Fitting a minibinder to an aminoglycoside phosphotransferase domain

This site poses a problem of mixed chemistry. Its strands and loops present nonpolar and aromatic side chains among charged ones, so a binder must cover greasy surface without cutting charges off from water or a partner. The target is an aminoglycoside phosphotransferase domain-containing protein from Herpotrichiellaceae, possibly just one domain of it. Every structure and binding outcome here is a computational prediction, not a measurement.

Target sequence: MCRTTQAKKIITSLKAIPLRPQYHMENSPKFGLRRPLDGLTYKFHLEGGDAKESVYVRSDSAVKMIFDRDFGWSIWDDPDLSASRTLLGRVWDVPVINQGDRPPEGVWVSRKADKSYVYILEYLE

Starting binder, 71 residues: QSEDEGLGGEKPIPDNPNKSIETRIKMAEDFLKFIEEQIKEAEKEGYPPEPYGPFLDAQKDTKEYLKELNQ

Predicted structure:
Amino acid sequence: MCRTTQAKKIITSLKAIPLRPQYHMENSPKFGLRRPLDGLTYKFHLEGGDAKESVYVRSDSAVKMIFDRDFGWSIWDDPDLSASRTLLGRVWDVPVINQGDRPPEGVWVSRKADKSYVYILEYLE
Amino acid sequence: QSEDEGLGGEKPIPDNPNKSIETRIKMAEDFLKFIEEQIKEAEKEGYPPEPYGPFLDAQKDTKEYLKELNQ
């Protein structure tokens, strides 16, 4: 009865909708890191905070961009911040002392294991 | 496959897999030119090689990629 026709359609429709993380979609991405080699772009949105206390997060993962005392604006895996975290990338040509209240536009470099990657940070707003 | 994981633990979906060989060559050539400009500027500024190692790696990898695309 309900399993054969109407209940299946209703259940399928509801399950197709609830998985969308609407909270993240309401917070538009602030910037992207675009890999010029092939156009791959990672987008980041503001999770919270202000100025150098801001935390940006990649829209589709837990990778975060924060201002670190030693590295400046830099990208980290998210080990819950209560555990050892791994530096994934940082801006290439802007010394920490010259960095402001937001991630600098320009060339960013990332290294993971024995591979290096080059990106361009561009603001989307 | 691991080179697709540059900014995280998740593999990115490759950019358009239907890009023509001509388009891939052009993008790689443009990227190589950009990388070589960064290397030249770093050398002009007197940097030793270690600080711009990622650009040297990218240069080598992109040249190899262009060889494959051009056969």
């Amino acid at each position: 009865m309900c399993r054969t026709t109407q209940a299946k359609k209703i259940i399928t429709s509801l399950k197709a909708i609830p998985l969308r993380p609407q909270y993240h979609m309401e917070n538009s991405p602030k910037f992207g890191l675009r890999r010029p080699l092939d156009g791959l772009t990672y987008k980041f949105h503001l999770e919270g905070g202000d100025a150098k206390e801001s935390v940006y997060v990649r829209s589709d993962s837990a990778v975060k961009m924060i201002f670190d005392r030693d590295f400046g604006w830099s990208i980290w895996d998210d080990p819950d911040l209560s555990a050892s975290r791994t530096l994934l990338g940082r801006v290439w040509d802007v010394p920490v002392i010259n960095q402001g209240d937001r991630p600098p536009e320009g060339v960013w470099v990332s290294r993971k294991a024995d591979k290096s990657y080059v990106y361009i940070l561009e603001y989307l707003e | 496959q691991s080179e697709d994981e540059g900014l995280g633990g998740e593999k990115p979906i490759p950019d358009n897999p239907n890009k023509s060989i001509e388009t891939r060559i052009k993008m790689a050539e443009d990227f190589l030119k950009f990388i070589e400009e960064q290397i030249k500027e770093a050398e002009k500024e007197g940097y030793p090689p270690e600080p711009y190692g990622p650009f040297l790696d990218a240069q080598k990898d992109t040249k190899e990629y262009l060889k494959e695309l051009n056969q």

In the starting model, binder Leu7 and Pro12 reach the target from an N-terminal loop, Met27, Phe31, Phe34 and Ile35 from helix 1, and Tyr52, Pro54, Phe55 and Tyr65 from helix 2. Binder Glu5 and Asp57 add polar contacts. All mutations are in the binder, and each mutant is built on and compared with the incumbent, the best design so far.

Problem. Does Pro54Asn, in helix 2, compromise recognition of the target?

Solution. Yes, predicted recognition is compromised, and the starting design remains the incumbent. Pro54 rests against target Val109 and Ser116, whereas the mutant cannot be placed with confidence. A polar amide is probably a poorer neighbour for valine than proline's compact, nonpolar ring.

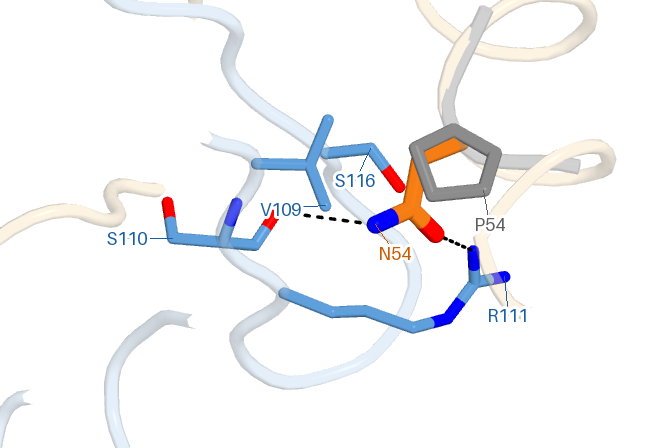
Pro54Asn near target Val109 and Ser116, with the old side chain gray, the new one orange and target residues blue. Each close-up shows one of several predicted models, with close polar atoms joined by dashes; the text follows the consensus of the predictions, so the two can differ.

Problem. What does Phe34Ile, in helix 1, do to the interaction with the target?

Solution. It loosens the modelled interaction greatly and is dropped. Phe34 lies against target Val107 and Ile120, and with isoleucine no reliable arrangement emerges. Both side chains are hydrophobic, so the ring's reach and flat shape seem to matter.

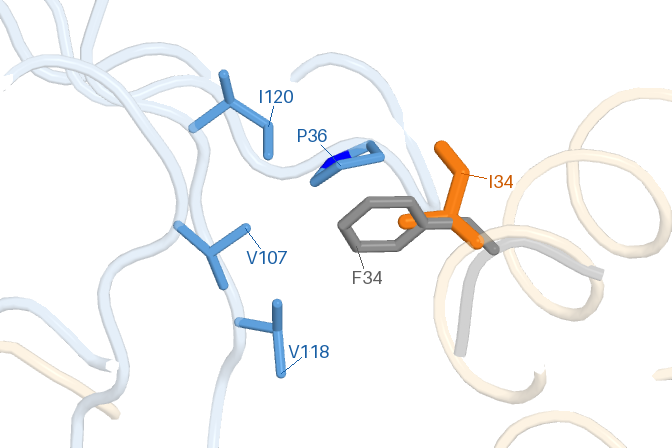
Phe34Ile laid onto the earlier pose, with target Pro36, Val107, Val118 and Ile120.

Problem. Would the loop mutant Pro12Ala be preferred over the incumbent for engaging the target?

Solution. No; neither is predicted to bind better, so the incumbent stays. Pro12 touches target Leu40 and Tyr42, while alanine keeps no lasting contact, and binder Phe55 also loses target Val109. These contacts appear dispensable in this pose.

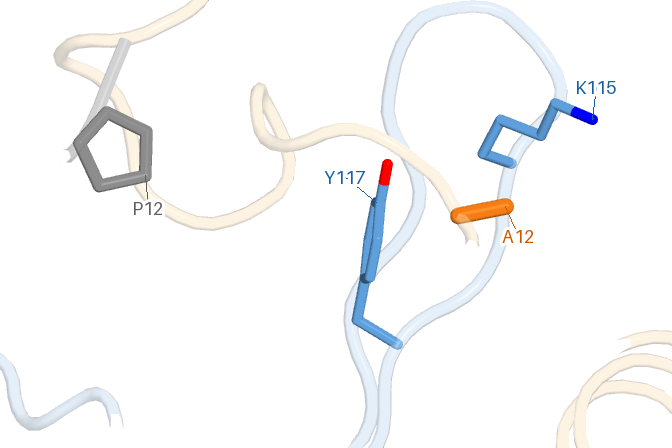
Pro12Ala near target Lys115 and Tyr117, with the old binder laid onto the new pose.

Problem. Does Gln38Asn, in helix 1, compromise recognition?

Solution. Yes, computed recognition suffers, and glutamine stays. Gln38 only grazes target Trp92, yet shortening it leaves the binder's placement uncertain. So faint a contact does not explain the loss, though asparagine's lower helix propensity may contribute.

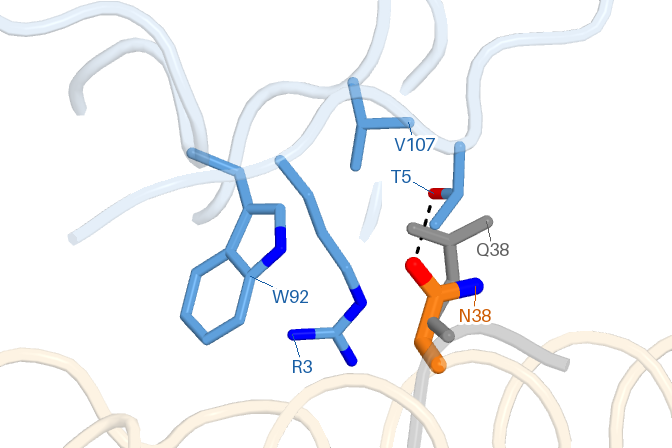
Gln38Asn with target Arg3, Thr5, Trp92 and Val107.

Problem. What does Ala58Ile, in helix 2, do to the interaction?

Solution. It tightens the predicted interaction, and this mutant becomes the incumbent. Alanine scarcely reaches target Val118, whereas isoleucine settles against target Ser116 and Tyr117, plausibly filling spare room on that strand. The pose also shifts. The backbones of binder Gly6 and Gly8 gain hydrogen bonds to target Tyr117 and Tyr42, respectively, and binder Glu10 meets target Arg35. Binder Met27, Phe31 and Pro54 each give up a contact.

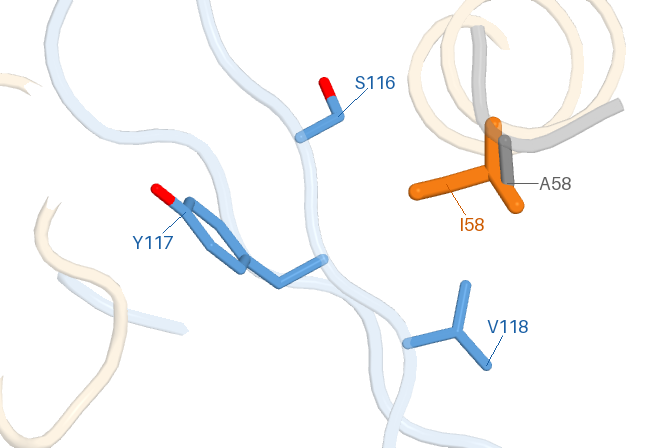
Ala58Ile with target Ser116, Tyr117 and Val118.

Problem. Would Pro12Tyr + Phe31Ala, in the loop and helix 1, be preferred over the incumbent?

Solution. No, the incumbent is predicted to bind far better and is kept. Pro12 now sits against target Lys115 and Tyr117, and Phe31 covers target Pro36 and Leu37. The mutant finds no dependable pose. Tyrosine could crowd the loop and alanine could uncover a nonpolar patch, but the effects cannot be separated.

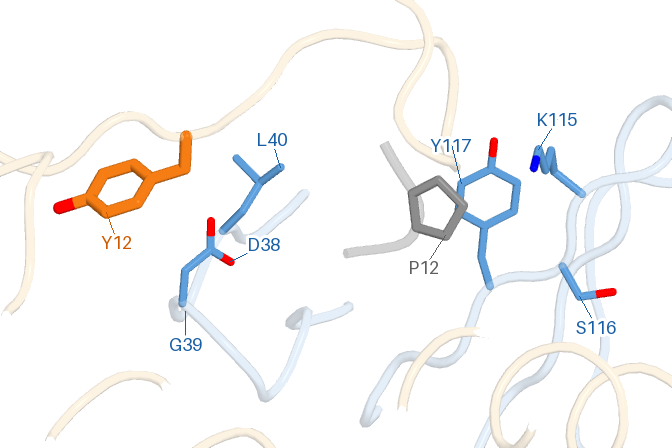
Pro12Tyr laid onto the earlier pose, with target Leu40, Lys115 and Tyr117.

Problem. Does Ile35Leu, in helix 1, compromise recognition?

Solution. Yes, predicted recognition is severely compromised, and isoleucine stays. Ile35 contacts target Val118, while the leucine mutant has no trustworthy placement. The two residues are isomers, which suggests that the position of the branch matters, either against the valine or within the binder's own fold.

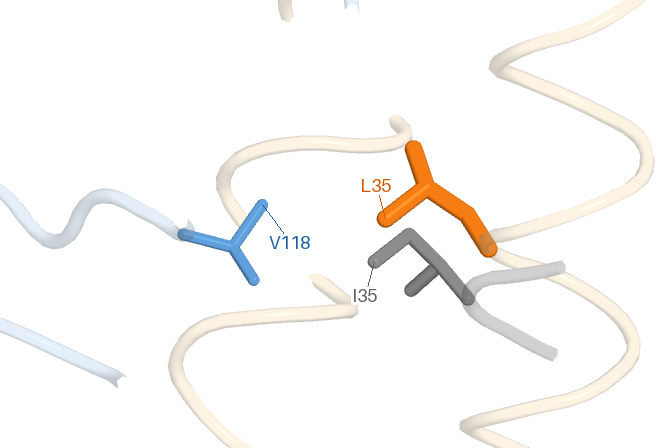
Ile35Leu beside target Val118.

Problem. What does Glu10Arg + Ile35Met, in the loop and helix 1, do to the interaction?

Solution. It loosens the computed interaction sharply, and neither mutation is kept. Glu10 lies against target Arg35, Leu40 and Tyr42 and hydrogen-bonds to target Tyr42 and Tyr119, while Ile35 meets target Val118. The mutant's position is unresolved. Arginine brings positive charge toward target Arg35, and methionine lacks isoleucine's branch, so either could be responsible.

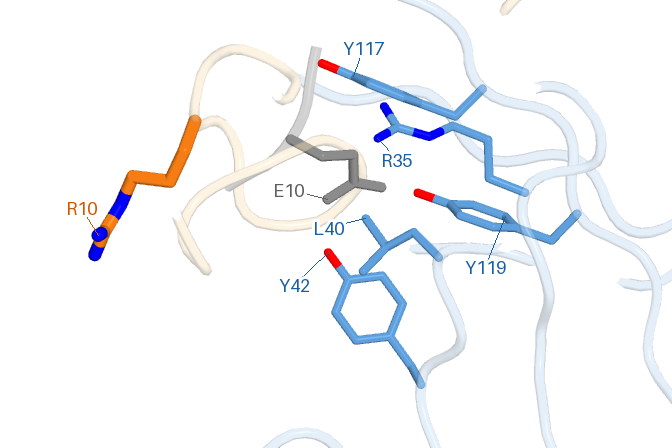
Glu10Arg laid onto the earlier pose, with target Arg35, Tyr42 and Tyr119.

Problem. Would Pro14Ser + Ile58Phe, in the loop and helix 2, be preferred over the incumbent?

Solution. No, the incumbent is expected to bind much better and stays. Pro14 nestles against target Arg35, Leu37 and Asp38, and Ile58 against target Ser116 and Tyr117. No convincing complex forms after the change. Serine may slacken the loop, or phenylalanine may overfill the space that isoleucine fits.

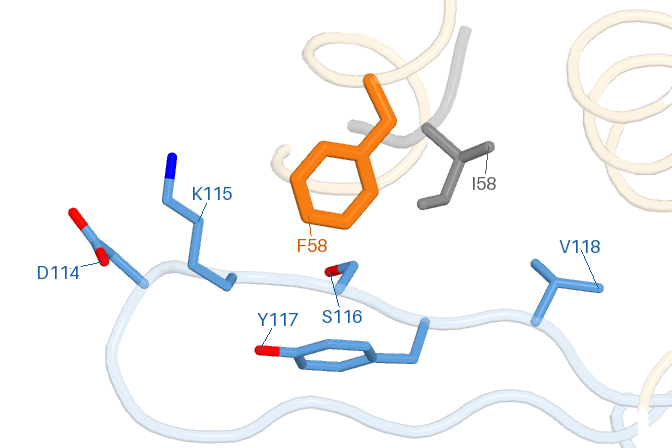
Ile58Phe laid onto the earlier pose, with target Ser116, Tyr117 and Val118.

Problem. Does Tyr47His, in the loop between the helices, compromise recognition?

Solution. Yes, modelled recognition falls steeply, and tyrosine stays. Tyr47 leans on target Trp92 and Asp93 and hydrogen-bonds to the latter's backbone. With histidine the pose is uncertain, probably because the shorter ring cannot supply both the packing and the distant hydrogen bond.

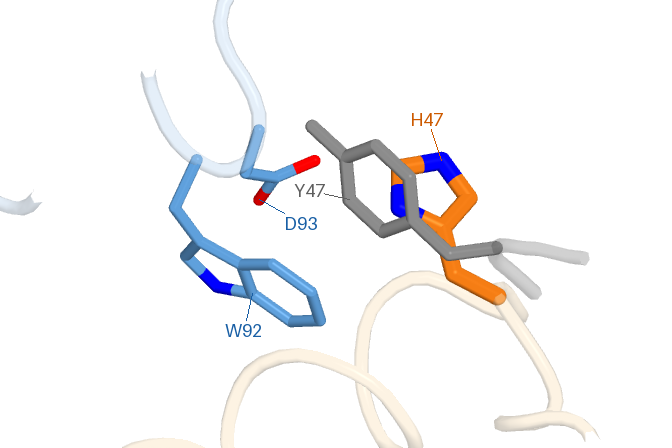
Tyr47His with target Trp92 and Asp93.

Problem. What does Leu7Ser, in the N-terminal loop, do to the interaction?

Solution. It loosens the predicted interaction drastically and is discarded. Leu7 sits among target Leu33, Tyr42, Ile75, Leu88 and Tyr119, with its backbone hydrogen-bonded to target Arg58 and Tyr119. The serine mutant cannot be positioned reliably. A small polar side chain would leave this hydrophobic pocket unfilled, likely releasing the loop's anchor.

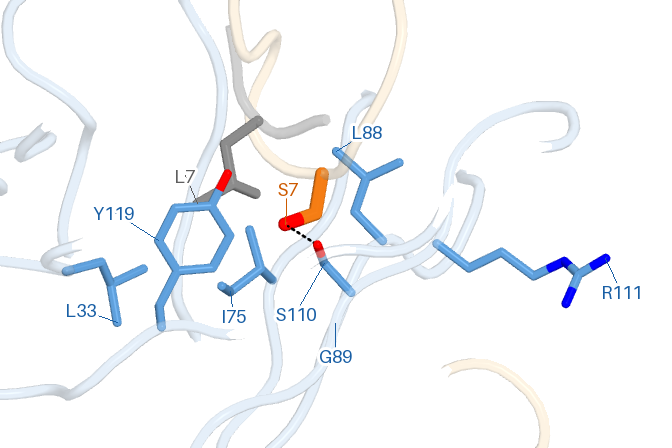
Leu7Ser with target Leu33, Ile75, Leu88 and Tyr119.

Problem. Would Pro12Ala, now made alongside Ile58, be preferred over the incumbent?

Solution. Yes, it is predicted to bind better and becomes the incumbent. Proline touches target Lys115 and Tyr117, and alanine keeps only Tyr117. As the pose shifts, binder Met27 regains target Asp38, binder Phe31 regains target Val118, and binder Phe34 reaches target Pro36. Binder Gly6 loses its bond to target Tyr117, and binder Leu7 parts from target Arg58 and Leu88. A less rigid loop may let helix 1 seat better in this background, although the same mutation was neutral earlier.

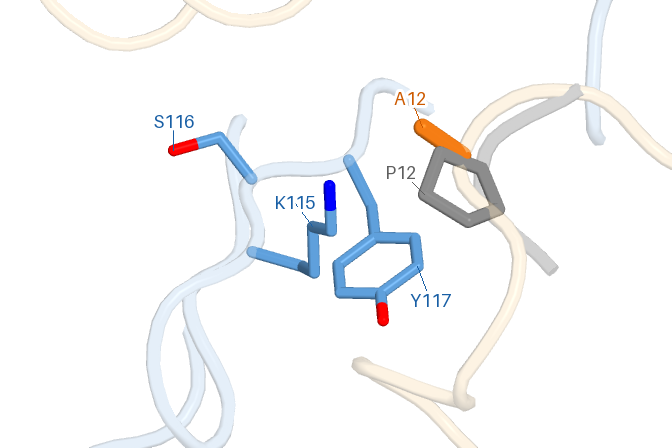
Pro12Ala with target Lys115, Ser116 and Tyr117.

Problem. Does Asp4Pro, near the N terminus, compromise recognition?

Solution. Yes, predicted recognition is compromised, and aspartate stays. Asp4 forms a salt bridge with target Arg58, though it lies near the like charge of target Asp60. Pro4 instead makes a backbone hydrogen bond to target Tyr117. Binder Leu7 recovers target Arg58 and Leu88, but binder Glu10 loses a backbone bond to target Tyr117 and binder Phe34 leaves target Pro36. In this background the losses apparently outweigh the gains.

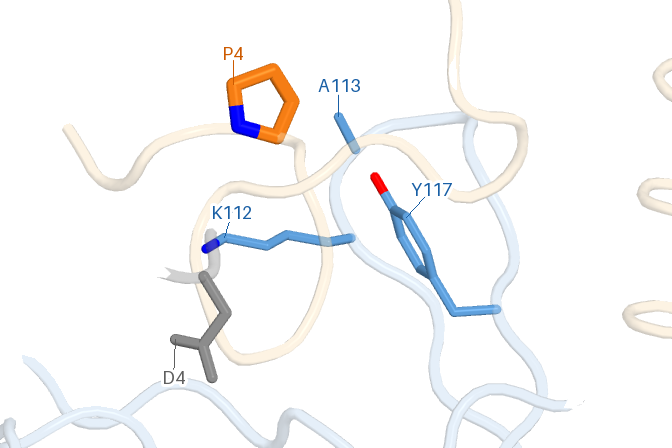
Asp4Pro near target Lys112, Ala113 and Tyr117, with the old binder laid onto the new pose.

Problem. What does Glu45Lys + Pro51Leu, in helices 1 and 2, do to the interaction?

Solution. It tightens the modelled interaction, and both mutations are carried forward. Glu45 has no persistent contact, whereas lysine forms a salt bridge with target Asp93. Pro51 just brushes target Trp92, whereas leucine presses against it. Both changes suit their partners, so neither can take sole credit. Elsewhere, binder Asp4 engages target Arg35 and Tyr42, binder Phe34 trades target Pro36 for Val107, and binder Glu10 and Ala12 lose contacts with target Tyr117.

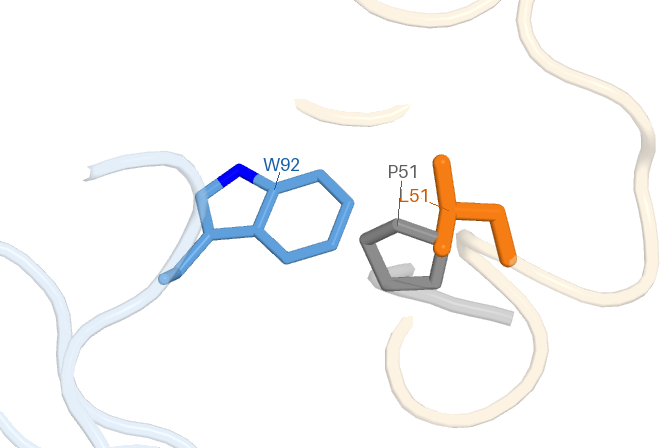
Pro51Leu beside target Trp92.

Problem. Would the loop mutant Asp4Pro + Asn16Asp be preferred over the incumbent?

Solution. Yes, it is computed to bind better and becomes the incumbent. Asp4 gives up its salt bridge to target Arg35 and its contacts with target Tyr42, Tyr117 and Tyr119, and Asn16 its glancing touch on target Asp38. Neither replacement holds a steady contact, although binder Ala12 gains target Lys115 and binder Phe34 gains target Val118. The contacts do not readily explain the improvement. Asp4Pro alone fared worse earlier, so the changed background, Asn16Asp or both may matter.

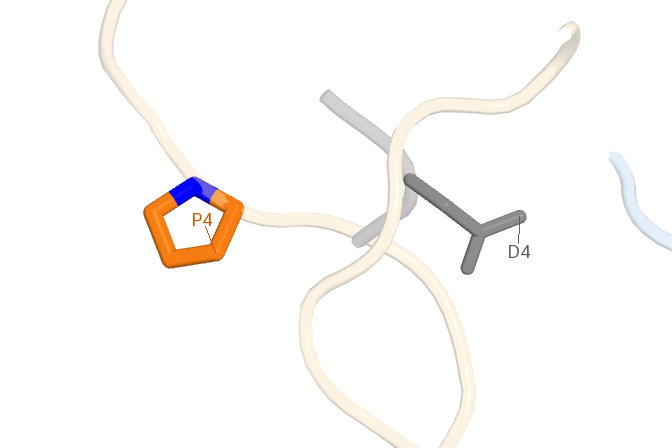
Asp4Pro, with no target residue close enough to be drawn.

Problem. Does Phe31Tyr + Asp57Asn, in helices 1 and 2, compromise recognition?

Solution. No, predicted recognition is essentially unaffected, and the incumbent stays. Tyrosine covers target Pro36, Leu37 and Val118 just as phenylalanine does. Asparagine keeps the hydrogen bond to target Ser116 but loses the salt bridge to target Arg111. That bridge seems expendable, unless the tyrosine offsets its loss.

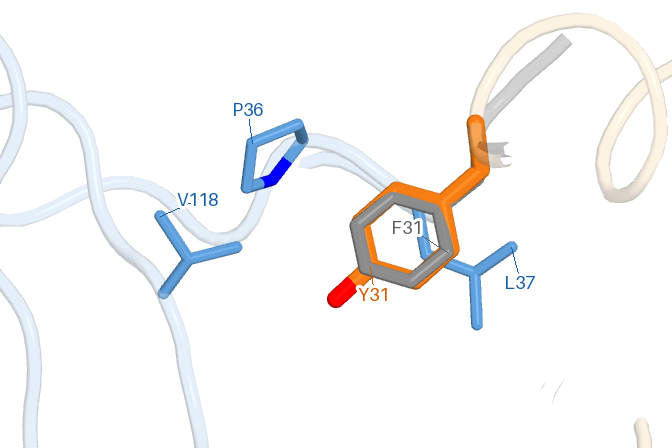
Phe31Tyr with target Pro36, Leu37 and Val118.

Problem. What does Glu5Tyr, in the N-terminal loop, do to the interaction?

Solution. Nothing notable; the predicted interaction holds, and the incumbent is retained. Glu5 by now has no stable partner, and tyrosine merely skims target Lys112 and Tyr117. A large ring presumably adds little when it is not buried.

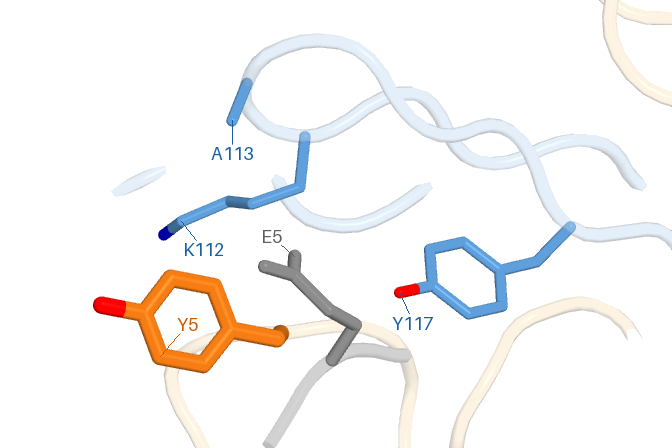
Glu5Tyr with target Lys112, Ala113 and Tyr117.

Problem. Would the loop mutant Ile13Leu be preferred over the incumbent?

Solution. No, the incumbent is predicted to bind better and stays. Both side chains only graze target Leu37. The backbone of binder Lys11 gains a hydrogen bond to target Arg35, while binder Ala12 loses target Lys115. The altered branching may reshape the loop, but the contacts give no clear cause.

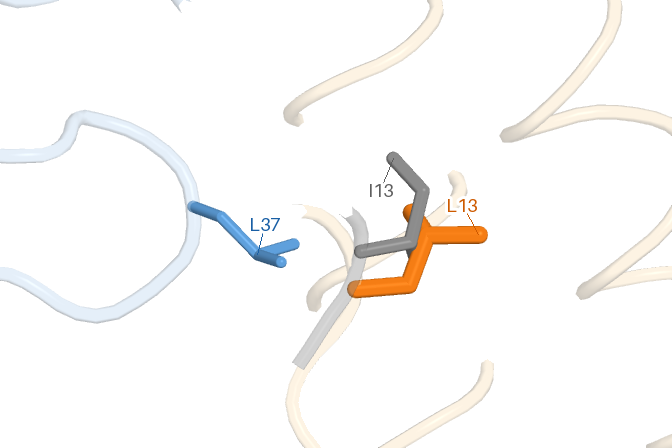
Ile13Leu beside target Leu37.

Problem. Does Ala12Ile, in the same loop, compromise recognition?

Solution. Yes, computed recognition declines, and alanine stays. Alanine touches target Lys115, isoleucine adds target Tyr117, and binder Ile13 now rests on target Leu37. The extra contacts do not help, perhaps because a bulky, branched residue constrains the loop.

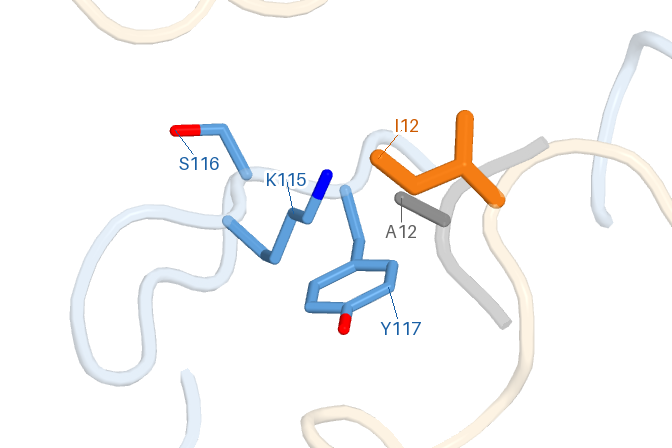
Ala12Ile with target Lys115, Ser116 and Tyr117.

The best design overall carries Asp4Pro + Pro12Ala + Asn16Asp + Glu45Lys + Pro51Leu + Ala58Ile. Its interface is modelled with confidence, and it is predicted to bind far better than the starting design.

Final binder: QSEPEGLGGEKAIPDDPNKSIETRIKMAEDFLKFIEEQIKEAEKKGYPPELYGPFLDIQKDTKEYLKELNQ

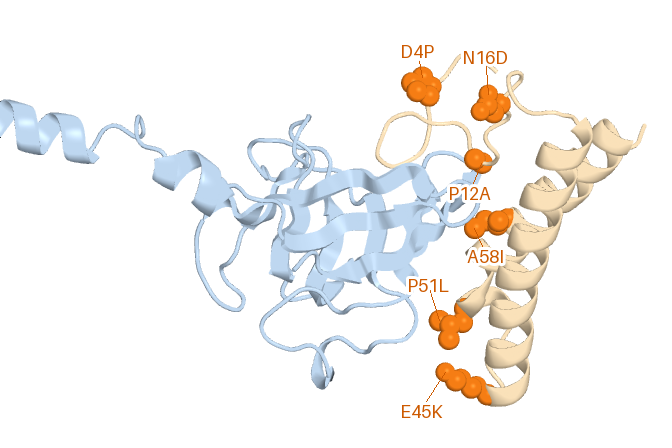
The final complex, with the target pale blue, the binder pale orange and side chains that differ from the start as orange spheres.

The predictions favor a binder with closely fitted nonpolar side chains. Binder Leu7 fills the pocket of target Leu33, Tyr42, Ile75 and Tyr119. Aromatic rings at binder positions 31 and 34 cover target Pro36, Leu37, Val118 and Ile120, with isoleucine preferred beside them at 35. Binder Pro54, Phe55 and Ile58 cover target Val107, Val109 and Ser116 through Val118, while binder Tyr47, Tyr52 and Phe55 meet target Trp92.

At the edges, the models favor a small residue at binder position 12 and polar partners for the target's polar groups. Binder Glu10 bonds to target Tyr119, binder Asp57 to target Ser116 and Arg111, and binder Asp61 to target Lys115. Binder Lys45 pairs with target Asp93, though its predicted benefit is seen only together with Leu51.

The predictions argue against polar replacements for binder Leu7 or Pro54, smaller side chains at binder positions 34 and 47, and seemingly conservative swaps at Ile13, Ile35 and Gln38. Mutations in the N-terminal loop are best judged afresh whenever the background changes, since added contacts there do not reliably improve predicted binding.